The target is a membrane protein from *Roseibacillus persicicus*, of which the sequence shown may be a single domain: MNTQGGNKLAQDVVIDGKLKFVDRLVFNGRLKGEITSEGALALQAQSLVEATITVKTVVIEGKVVGNVMATESARLLPSAVLIGNITTPSLTVDSGATFQGQATIGKPTLASK

The starting binder is an antibody Fv, given as its VH and VL chains: VH: QVQLVQSGAEVKKPGASVKVSCRASGYTPTNVYDHWVRQAPGQGLEWMGWSNAKRGITNYTQKFQGRVTLTTDTSINTAYMELSRLRPDDTAVYYCARSRSVGGGSARLDPWGQGTLVTVSS VL: QSVLTQPPSASGSPGQSVTISCTGTSNDLPPDYLVSWYQHHPGKAPKLMIYENWIQASGVPDRFSGSKSGNTASLTVSGLQAEDEADYYCNSATRSGQVVFGGGTKLTVL

In silico complex, binder last:
């Protein structure tokens, strides 16, 4: 069941597995596994994501441990913590964010695993 | 959940100063940006500046530099905007608003105060 | 003159959809910037409707949606209702923290 504003998963949500969405997701819970979409992901302040993330865009306010591939852009807001590598054509790391890993700036090459 | 309540309307003569207060109620974080935005009759929203009391910094648009002073009394969770050397074209509704961050192409203003009408006339 | 350009007016009939644009140059609204949208009824405080280009603020109906592609952000109001008649402003900020509002769009419900 879709809404025009996109899907929202609150801070009490816990997922162990693969999360796929089509267009938009606001996530504020805990996830271990992977997140895959051709759409936009917002990880809000209480989110804790231990995952490989492949999306079009991502805005991170919470904590991510794992590798991020954003085919269009990624933004780490001041409270964000990213531990892992990121590949994206456009990366913005706001003052106050923690990024520990390597950034590859360029269009990601999507490879089948 | 946080509410911003502003002081009442003011009528001033040209050359005077006005000081508008903006009191935050409810739970408030300490590291916030208090913005001031005005709207003159028939005009759009015009950003004037912000202050961050915890960081001890301010940022003003060049238009108001030298005439606006933004201060905060953290003991009563109140921000102040003082505009000096008032002119008739300073007649406007003045709003306070908050953000948790600013810059890098982003300013999310929420909540807003109810507005304070300042009328400047001879 | 704002560096963020909005049409000065827009209109639609009840039940229809209206899209309001907010455009800047690549310096003023690059792809990685995050736009917010505000509804302003005369005599009231502005109200945050959309933030981070597309996220609805708390209490905002789903019929308000946002998007951004390249240097243009858009606000779409679907299922138009009489109370949607208001002024609408986009905003952004420079990297150094100077806040910018678009010039505003007066939305009329016919």
């Amino acid at each position: 069941m879709n809404t025009q504003g996109g899907n929202k998963l609150a801070q009490d949500v816990v997922i162990d597995g693969k999360l796929k969405f089509v267009d938009r997701l606001v996530f504020n819970g805990r996830l271990k596994g992977e997140i895959t979409s051709e759409g936009a992901l917002a990880l809000q302040a209480q989110s804790l994501v231990e995952a490989t993330i492949t999306v079009k865009t991502v805005v991170i306010e919470g904590k991510v441990v794992g590798n991020v591939m954003a085919t269009e852009s990624a933004r780490l807001l001041p409270s964000a913590v990213l531990i892992g590598n990121i590949t994206t054509p456009s990366l913005t790391v706001d003052s106050g964010a923690t990024f520990q890993g390597q950034a590859t700036i360029g269009k990601p090459t999507l490879a089948s695993k | 959940q946080v509410q911003l309540v502003q002081s009442g309307a003011e009528v001033k003569k040209p050359g005077a100063s006005v000081k508008v207060s903006c009191r935050a109620s409810g739970y408030t974080p300490t590291n916030v940006y208090d913005h001031w935005v005005r709207q003159a009759p028939g005009q759009g929203l015009e950003w004037m500046g912000w202050s961050n009391a915890k960081r001890g910094i301010t940022n003003y648009t060049q238009k108001f530099q030298g005439r606006v002073t933004l201060t905060t009394d953290t003991s009563i969770n109140t921000a102040y905007m003082e505009l000096s050397r008032l002119r008739p074209d300073d007649t406007a509704v003045y709003y306070c608003a908050r953000s948790r961050s600013v810059g890098g192409g982003s300013a999310r203003l929420d909540p807003w105060g109810q507005g304070t009408l300042v009328t400047v006339s001879s | 003159q704002s560096v963020l350009t909005q049409p000065p007016s827009a209109s639609g009939s009840p039940g229809q959809s209206v899209t309001i644009s907010c455009t800047g140059t690549s310096n003023d609204l690059p792809p990685d910037y995050l736009v917010s949208w505000y509804q302003h009824h005369p005599g009231k405080a502005p109200k945050l409707m959309i933030y981070e280009n597309w996220i609805q603020a708390s209490g905002v109906p789903d019929r308000f949606s946002g998007s951004k592609s390249g240097n243009t952000a858009s606000l779409t109001v679907s299922g138009l209702q009489a109370e949607d008649e208001a002024d609408y402003y986009c905003n952004s900020a420079t990297r150094s923290g100077q806040v910018v509002f678009g010039g505003g769009t007066k939305l009329t419900v016919l």

The structures and binding effects described here are all computed, not measured. Residues are numbered sequentially along each chain shown.

The site on the target combines strands and loops. Its strands offer a nonpolar patch (V26, A40, L41, A42 and V59) bordered by the basic residues K8, R24 and R75. Its loops add L77 and P78, the acidic residues E61 and D94, and the polar residues Q44 and S95. In the modelled starting complex, VL W54 and I55 cover the nonpolar patch, with W54 also reaching R24. VL L34 lies against V59 and R75, and VL Y51 hydrogen-bonds to Q44. VL D32 hydrogen-bonds to T92 and, through its backbone, to R75. The backbones of VL Q56 and G66 reach K8 and R24. VH contributes less: S101 touches P78, and the backbone of G104 hydrogen-bonds to R75. One feature looks unfavorable, as VL E52 sits near E61, which carries the same charge.

## VH G104D with VL W54E

The first variant carries two mutations, VH G104D in CDR-H3 and VL W54E in CDR-L2. Modelled in complex with the target, it is seemingly a weaker binder, and the working design remains the starting one. W54 rests on R24, V26, A40 and A42 before the change, whereas E54 holds no lasting contact. D104 loses the backbone hydrogen bond to R75 and only grazes R30 and L48. The whole pose differs as well. A charged side chain is probably a poor substitute for an aromatic one over a nonpolar patch, but the two mutations cannot be judged separately.

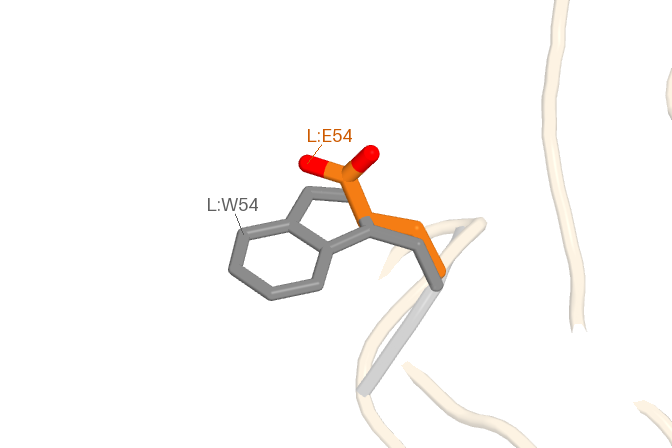
Close-up of VL W54E, with the old side chain in gray and the new one in orange; no target residue, which would be blue, lies close enough to be drawn. Each close-up shows one of several predicted models, with close polar atoms joined by dashes; the text goes by what most predictions agree on, which may be fewer bonds.

## VH G103E with VL Y51G and Q56D

This variant combines VH G103E in CDR-H3 with VL Y51G, a framework position, and VL Q56D in CDR-L2. Against the working design, the predicted advantage goes clearly to the working design, which is kept; the variant ranks far behind. Beforehand, G103 makes only slight contact with R75, Y51 hydrogen-bonds to Q44, and the backbone of Q56 hydrogen-bonds to K8. The model of the variant is too uncertain to show what replaces these contacts, so the result has no structural explanation and none of the three mutations can be singled out.

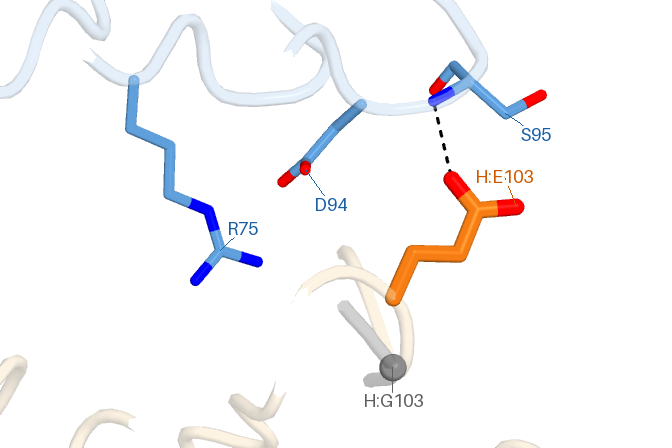
Close-up of VH G103E, with target residues R75, D94 and S95.

## VL E52W

Here a single mutation, VL E52W, replaces an acid in CDR-L2 with a large aromatic residue. Our calculations indicate that it is about neutral toward complex formation, so the working design does not change. E52 sits near the like-charged E61; W52 instead lies against A42, V59, E61 and L77. Elsewhere, VH S101 loses its contact with P78. The new nonpolar contact may be offset by that loss, though the contacts alone do not settle why so large a change has so little predicted effect.

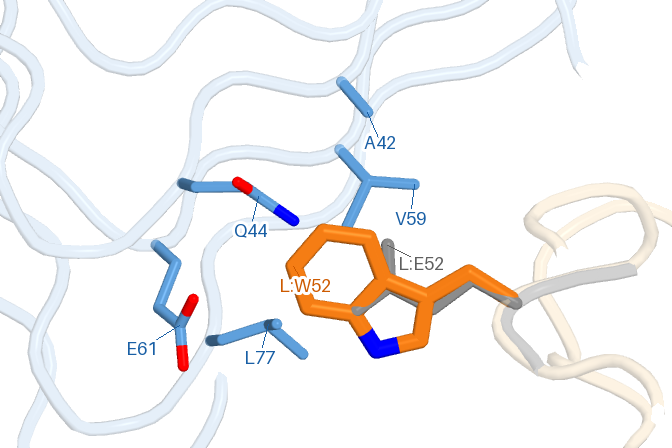
Close-up of VL E52W, with target residues A42, Q44, V59, E61 and L77.

## VL L34Y

The mutation VL L34Y places an aromatic residue in CDR-L1. The variant, modelled in complex with the target, is seemingly a stronger binder, and it becomes the working design. L34 touches V59 and R75; Y34 keeps only R75. The pose shifts, bringing VH R100 against P78 and giving VH S101 a hydrogen bond to D94. VL Y51 exchanges its hydrogen bond to Q44 for one to E61, E52 is no longer close to E61, and D32 loses its hydrogen bond to T92. An aromatic ring can stack on arginine, which may help, but the rearrangement around it could matter as much.

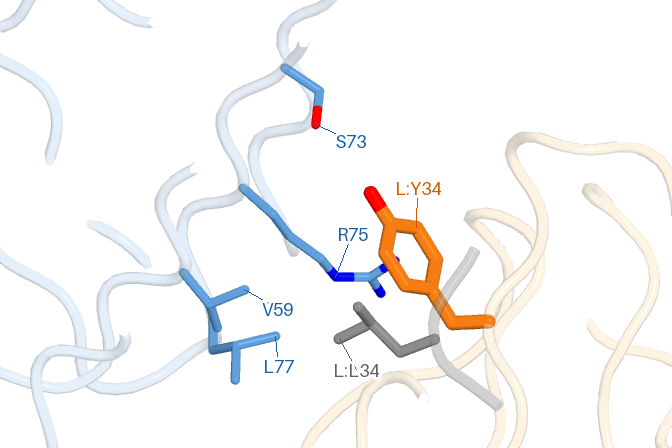
Close-up of VL L34Y, with target residues V59, S73, R75 and L77.

## VH G104H

The next mutation, VH G104H, gives a side chain to a CDR-H3 position that has none. Compared with the working design, the variant has the predicted advantage and is carried forward. In the current pose G104 makes only marginal contact with R75, while H104 lies against T92. The likely reason is simple: histidine supplies contact surface that glycine lacks.

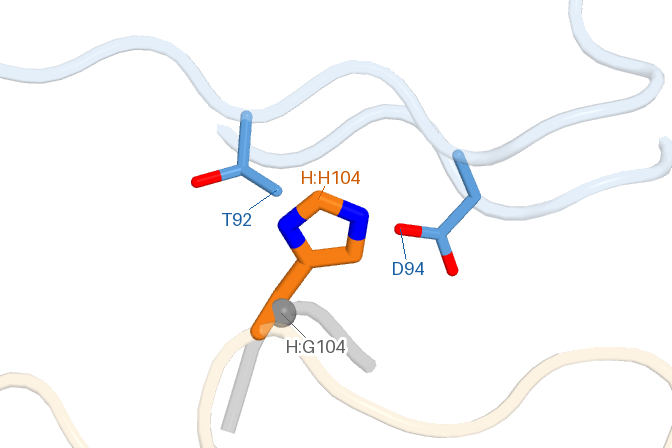
Close-up of VH G104H, with target residues T92 and D94.

## VH G103E with VL N53D

This variant joins VH G103E, now beside H104, to VL N53D in CDR-L2. Our calculations indicate that the pair favors complex formation, and it enters the working design. G103 scarcely meets R75, whereas the side chain of E103 hydrogen-bonds to S95, at both its side chain and its backbone, despite sitting near the like-charged D94. H104 gains a hydrogen bond to D94 and packs against it, and Y51 regains its hydrogen bond to Q44. In exchange, S101 leaves D94 and E52 leaves R75. Residue 53 has no lasting target contact before or after. The polar contacts of E103 are therefore the more visible explanation, although the variant does not separate the two mutations.

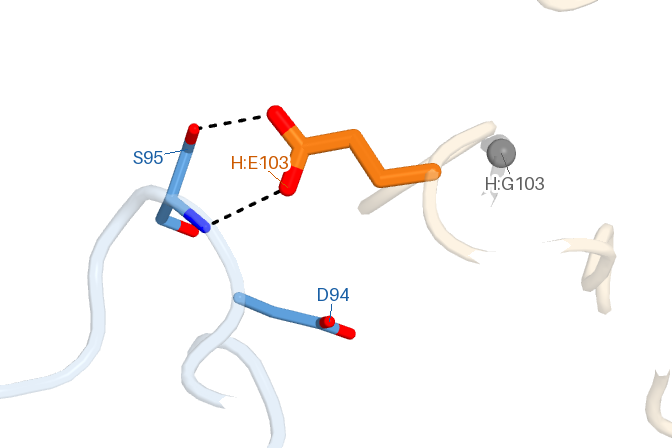
Close-up of VH G103E, with target residues D94 and S95.

## VL I55L

VL I55L exchanges one nonpolar CDR-L2 residue for another of the same size but different shape. The variant, as modelled with the target, is seemingly a weaker binder, and the working design stands. I55 lies against A42 and V59; L55 retains only A42. W54 also loses L41, Y51 loses its hydrogen bond to Q44, and H104 no longer packs against D94. Leucine's different branching may fit this patch less well.

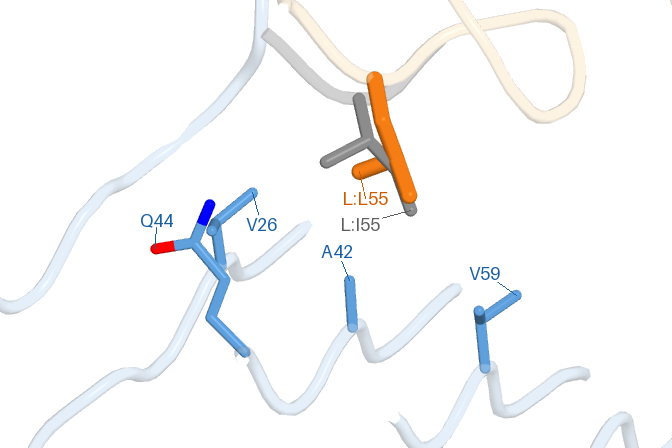
Close-up of VL I55L, with target residues V26, A42, Q44 and V59.

## VH E103Y

VH E103Y replaces the acid in CDR-H3 with a tyrosine. Set against the working design, it is at a predicted disadvantage, and the working design is retained. E103 hydrogen-bonds to S95, while Y103 finds no lasting partner on the target. The hydrogen bonds from H104 to D94 and from Y51 to Q44 disappear too, as does the contact between S101 and P78. Removing the nearby like charge evidently does not compensate in the model, plausibly because the polar contacts with S95 go with it.

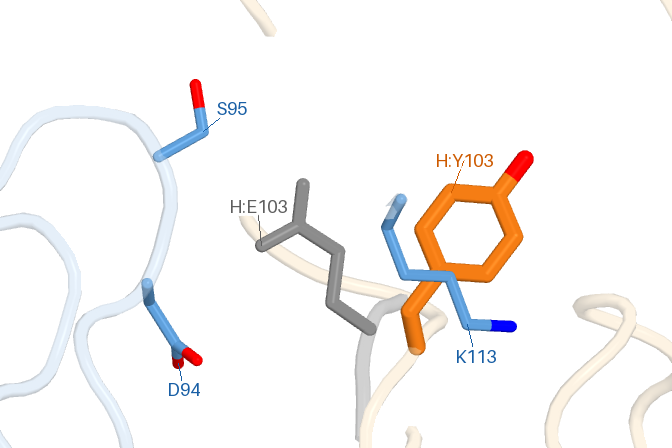
Close-up of VH E103Y, with target residues D94, S95 and K113.

## VH S106N with VL Y34L

This variant pairs VH S106N in CDR-H3 with VL Y34L, which restores the leucine of the starting design. Our calculations indicate that the pair is roughly neutral toward complex formation, and the working design is unchanged. N106, like S106, makes only marginal contact with R75, and L34 still lies against R75 as Y34 does. E52 gains contact with V59, and the backbone of Q56 gains a hydrogen bond to Q44, while S101 loses P78 and H104 loses its packing on D94. The similar contacts at both mutated positions may account for the tie.

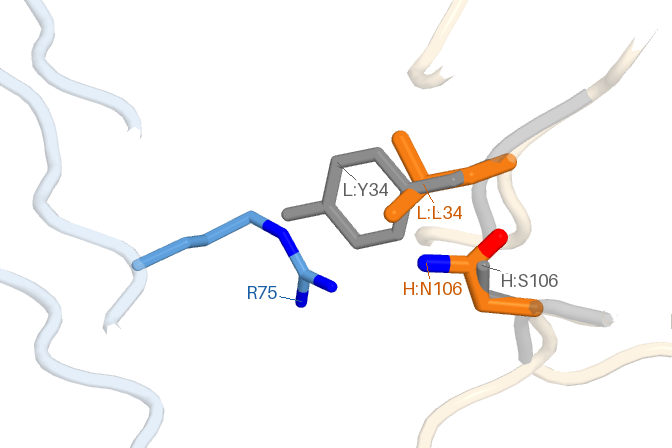
Close-up of VL Y34L and VH S106N, with target residue R75.

## VH R55K with VL Y33F and R95K

Three conservative mutations come together here: VH R55K in CDR-H2, VL Y33F in CDR-L1 and VL R95K in CDR-L3. The variant, modelled in complex, is seemingly a stronger binder, and it becomes the working design. None of the original residues has a lasting target contact; among the replacements, only K55 comes near the target, grazing S95. H104 even loses its packing on D94. The contacts do not explain the gain, and it cannot be assigned to any one mutation.

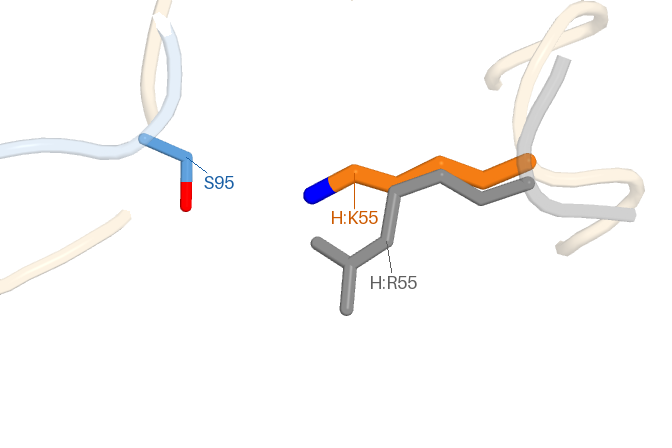
Close-up of VH R55K, with target residue S95.

## VL Y51L

VL Y51L substitutes a nonpolar residue for the framework tyrosine. Against the working design it is at a large predicted disadvantage and is not carried forward. Y51 hydrogen-bonds to both Q44 and E61 and packs against E61; L51 keeps none of this. E52 also loses L77, and I55 loses V26, while VH S106 gains a hydrogen bond to R75. Leucine cannot hydrogen-bond through its side chain, which probably costs the design dearly beside two polar partners.

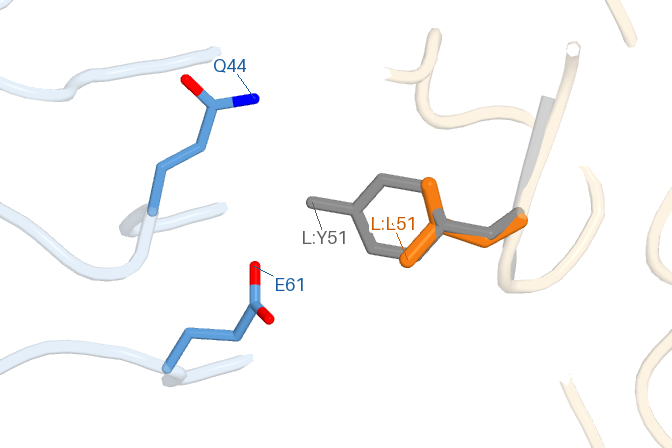
Close-up of VL Y51L, with target residues Q44 and E61.

## VL Y51I

VL Y51I tests a second nonpolar residue at the same position. Our calculations indicate that it strongly disfavors complex formation, so the working design stays in place. I51, like L51, has no lasting contact with Q44 or E61. E52 and I55 again lose L77 and V26, and here H104 also loses its hydrogen bond to D94. The same inference applies: a nonpolar side chain cannot replace tyrosine's polar contacts.

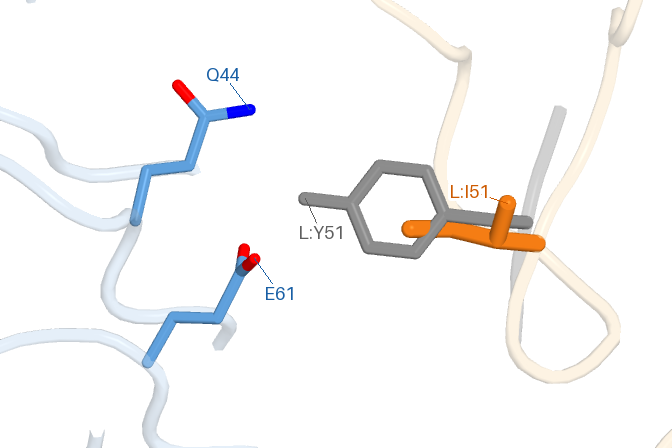
Close-up of VL Y51I, with target residues Q44 and E61.

## VL W54Q

VL W54Q puts a smaller, polar residue at the center of the nonpolar patch. Modelled with the target, the variant is seemingly a much weaker binder, and the working design is kept. W54 covers R24, V26, A40, L41 and A42. Q54 keeps R24, to which it also hydrogen-bonds, but gives up the other four. H104, E52 and Q56 each gain a contact, while I55 loses V26. One polar bond to R24 probably cannot repay the lost nonpolar burial.

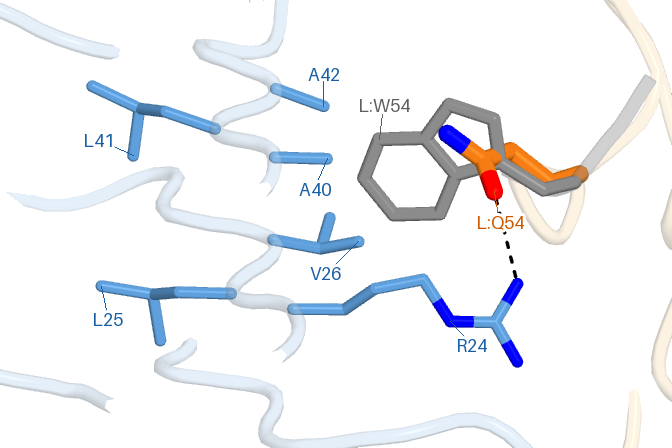
Close-up of VL W54Q, with target residues R24, L25, V26, A40, L41 and A42.

## VH E103D and R108K with VL Y34F

This variant makes three modest changes: VH E103D and R108K in CDR-H3, and VL Y34F in CDR-L1. The predicted advantage lies with the working design, which is retained. D103 keeps its hydrogen bond to the backbone of S95 but loses the one to the side chain, and remains near D94. K108 preserves the salt bridge that R108 forms with E61, and F34 still lies against R75. Aspartate's shorter side chain may contribute, but the mutations are not separated.

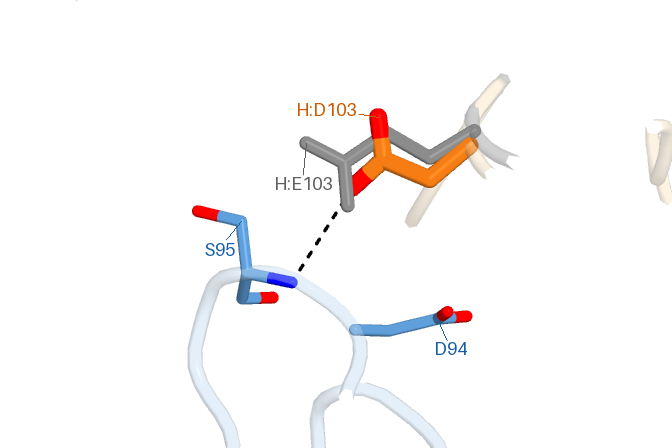
Close-up of VH E103D, with target residues D94 and S95.

## VH E103G with H104G

The last variant, VH E103G with H104G, returns both CDR-H3 positions to glycine. Our calculations indicate that it strongly disfavors complex formation, and the working design remains as it was. The hydrogen bonds of E103 to S95 vanish, as do H104's contact with T92 and hydrogen bond to D94; G104 merely grazes R75. S101 also loses P78, and I55 loses V26. Glycine has no side chain with which to make such contacts, though the pair does not show how much each residue matters.

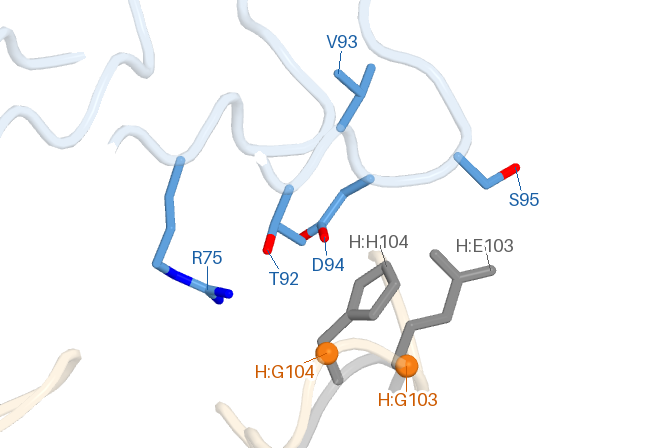
Close-up of VH H104G and E103G, with target residues R75, T92, V93, D94 and S95.

## The final design and what the target favors

The best design overall is the one that adopts VH R55K, VH G103E, VH G104H, VL Y33F, VL L34Y, VL N53D and VL R95K. It is predicted to bind far better than the starting design: VH: QVQLVQSGAEVKKPGASVKVSCRASGYTPTNVYDHWVRQAPGQGLEWMGWSNAKKGITNYTQKFQGRVTLTTDTSINTAYMELSRLRPDDTAVYYCARSRSVEHGSARLDPWGQGTLVTVSS VL: QSVLTQPPSASGSPGQSVTISCTGTSNDLPPDFYVSWYQHHPGKAPKLMIYEDWIQASGVPDRFSGSKSGNTASLTVSGLQAEDEADYYCNSATKSGQVVFGGGTKLTVL

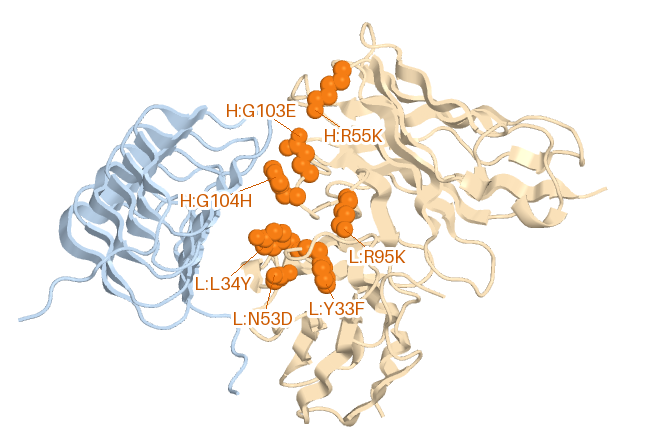
The whole final complex, with the target in pale blue, the binder in pale orange, and the side chains that differ from the start as orange spheres.

The predictions favor a binder that covers the nonpolar patch and meets the polar rim around it. At VL 54 they favor a broad aromatic residue: glutamine alone is much worse, and glutamate also loses the patch, though in a paired variant. VL 55 favors isoleucine over leucine. VL 51 favors tyrosine, which both packs and hydrogen-bonds near Q44 and E61; leucine and isoleucine there are best avoided.

In CDR-H3, the predictions favor glutamate at VH 103 facing S95, with tyrosine a poor replacement. Aspartate and glycine fare badly only in combined variants, and glutamate itself appears in an early variant that fails alongside other mutations, so its value may depend on context. Histidine at VH 104 is favored over glycine, beside T92 and D94. VH R108 pairs with E61, and lysine keeps that pairing.

Other positions call for more caution. Tyrosine at VL 34 helps early, yet a later return to leucine, paired with another mutation, makes little difference. At VL 52, tryptophan ties with glutamate in the starting design, but in the final model E52 forms a salt bridge with R75, and replacing it there is untested. The gain from VH K55, VL F33 and VL K95 is best kept as a set, since its cause is unknown. Overall, the predictions advise against putting polar or charged groups over the nonpolar patch, or purely nonpolar ones beside Q44 and E61.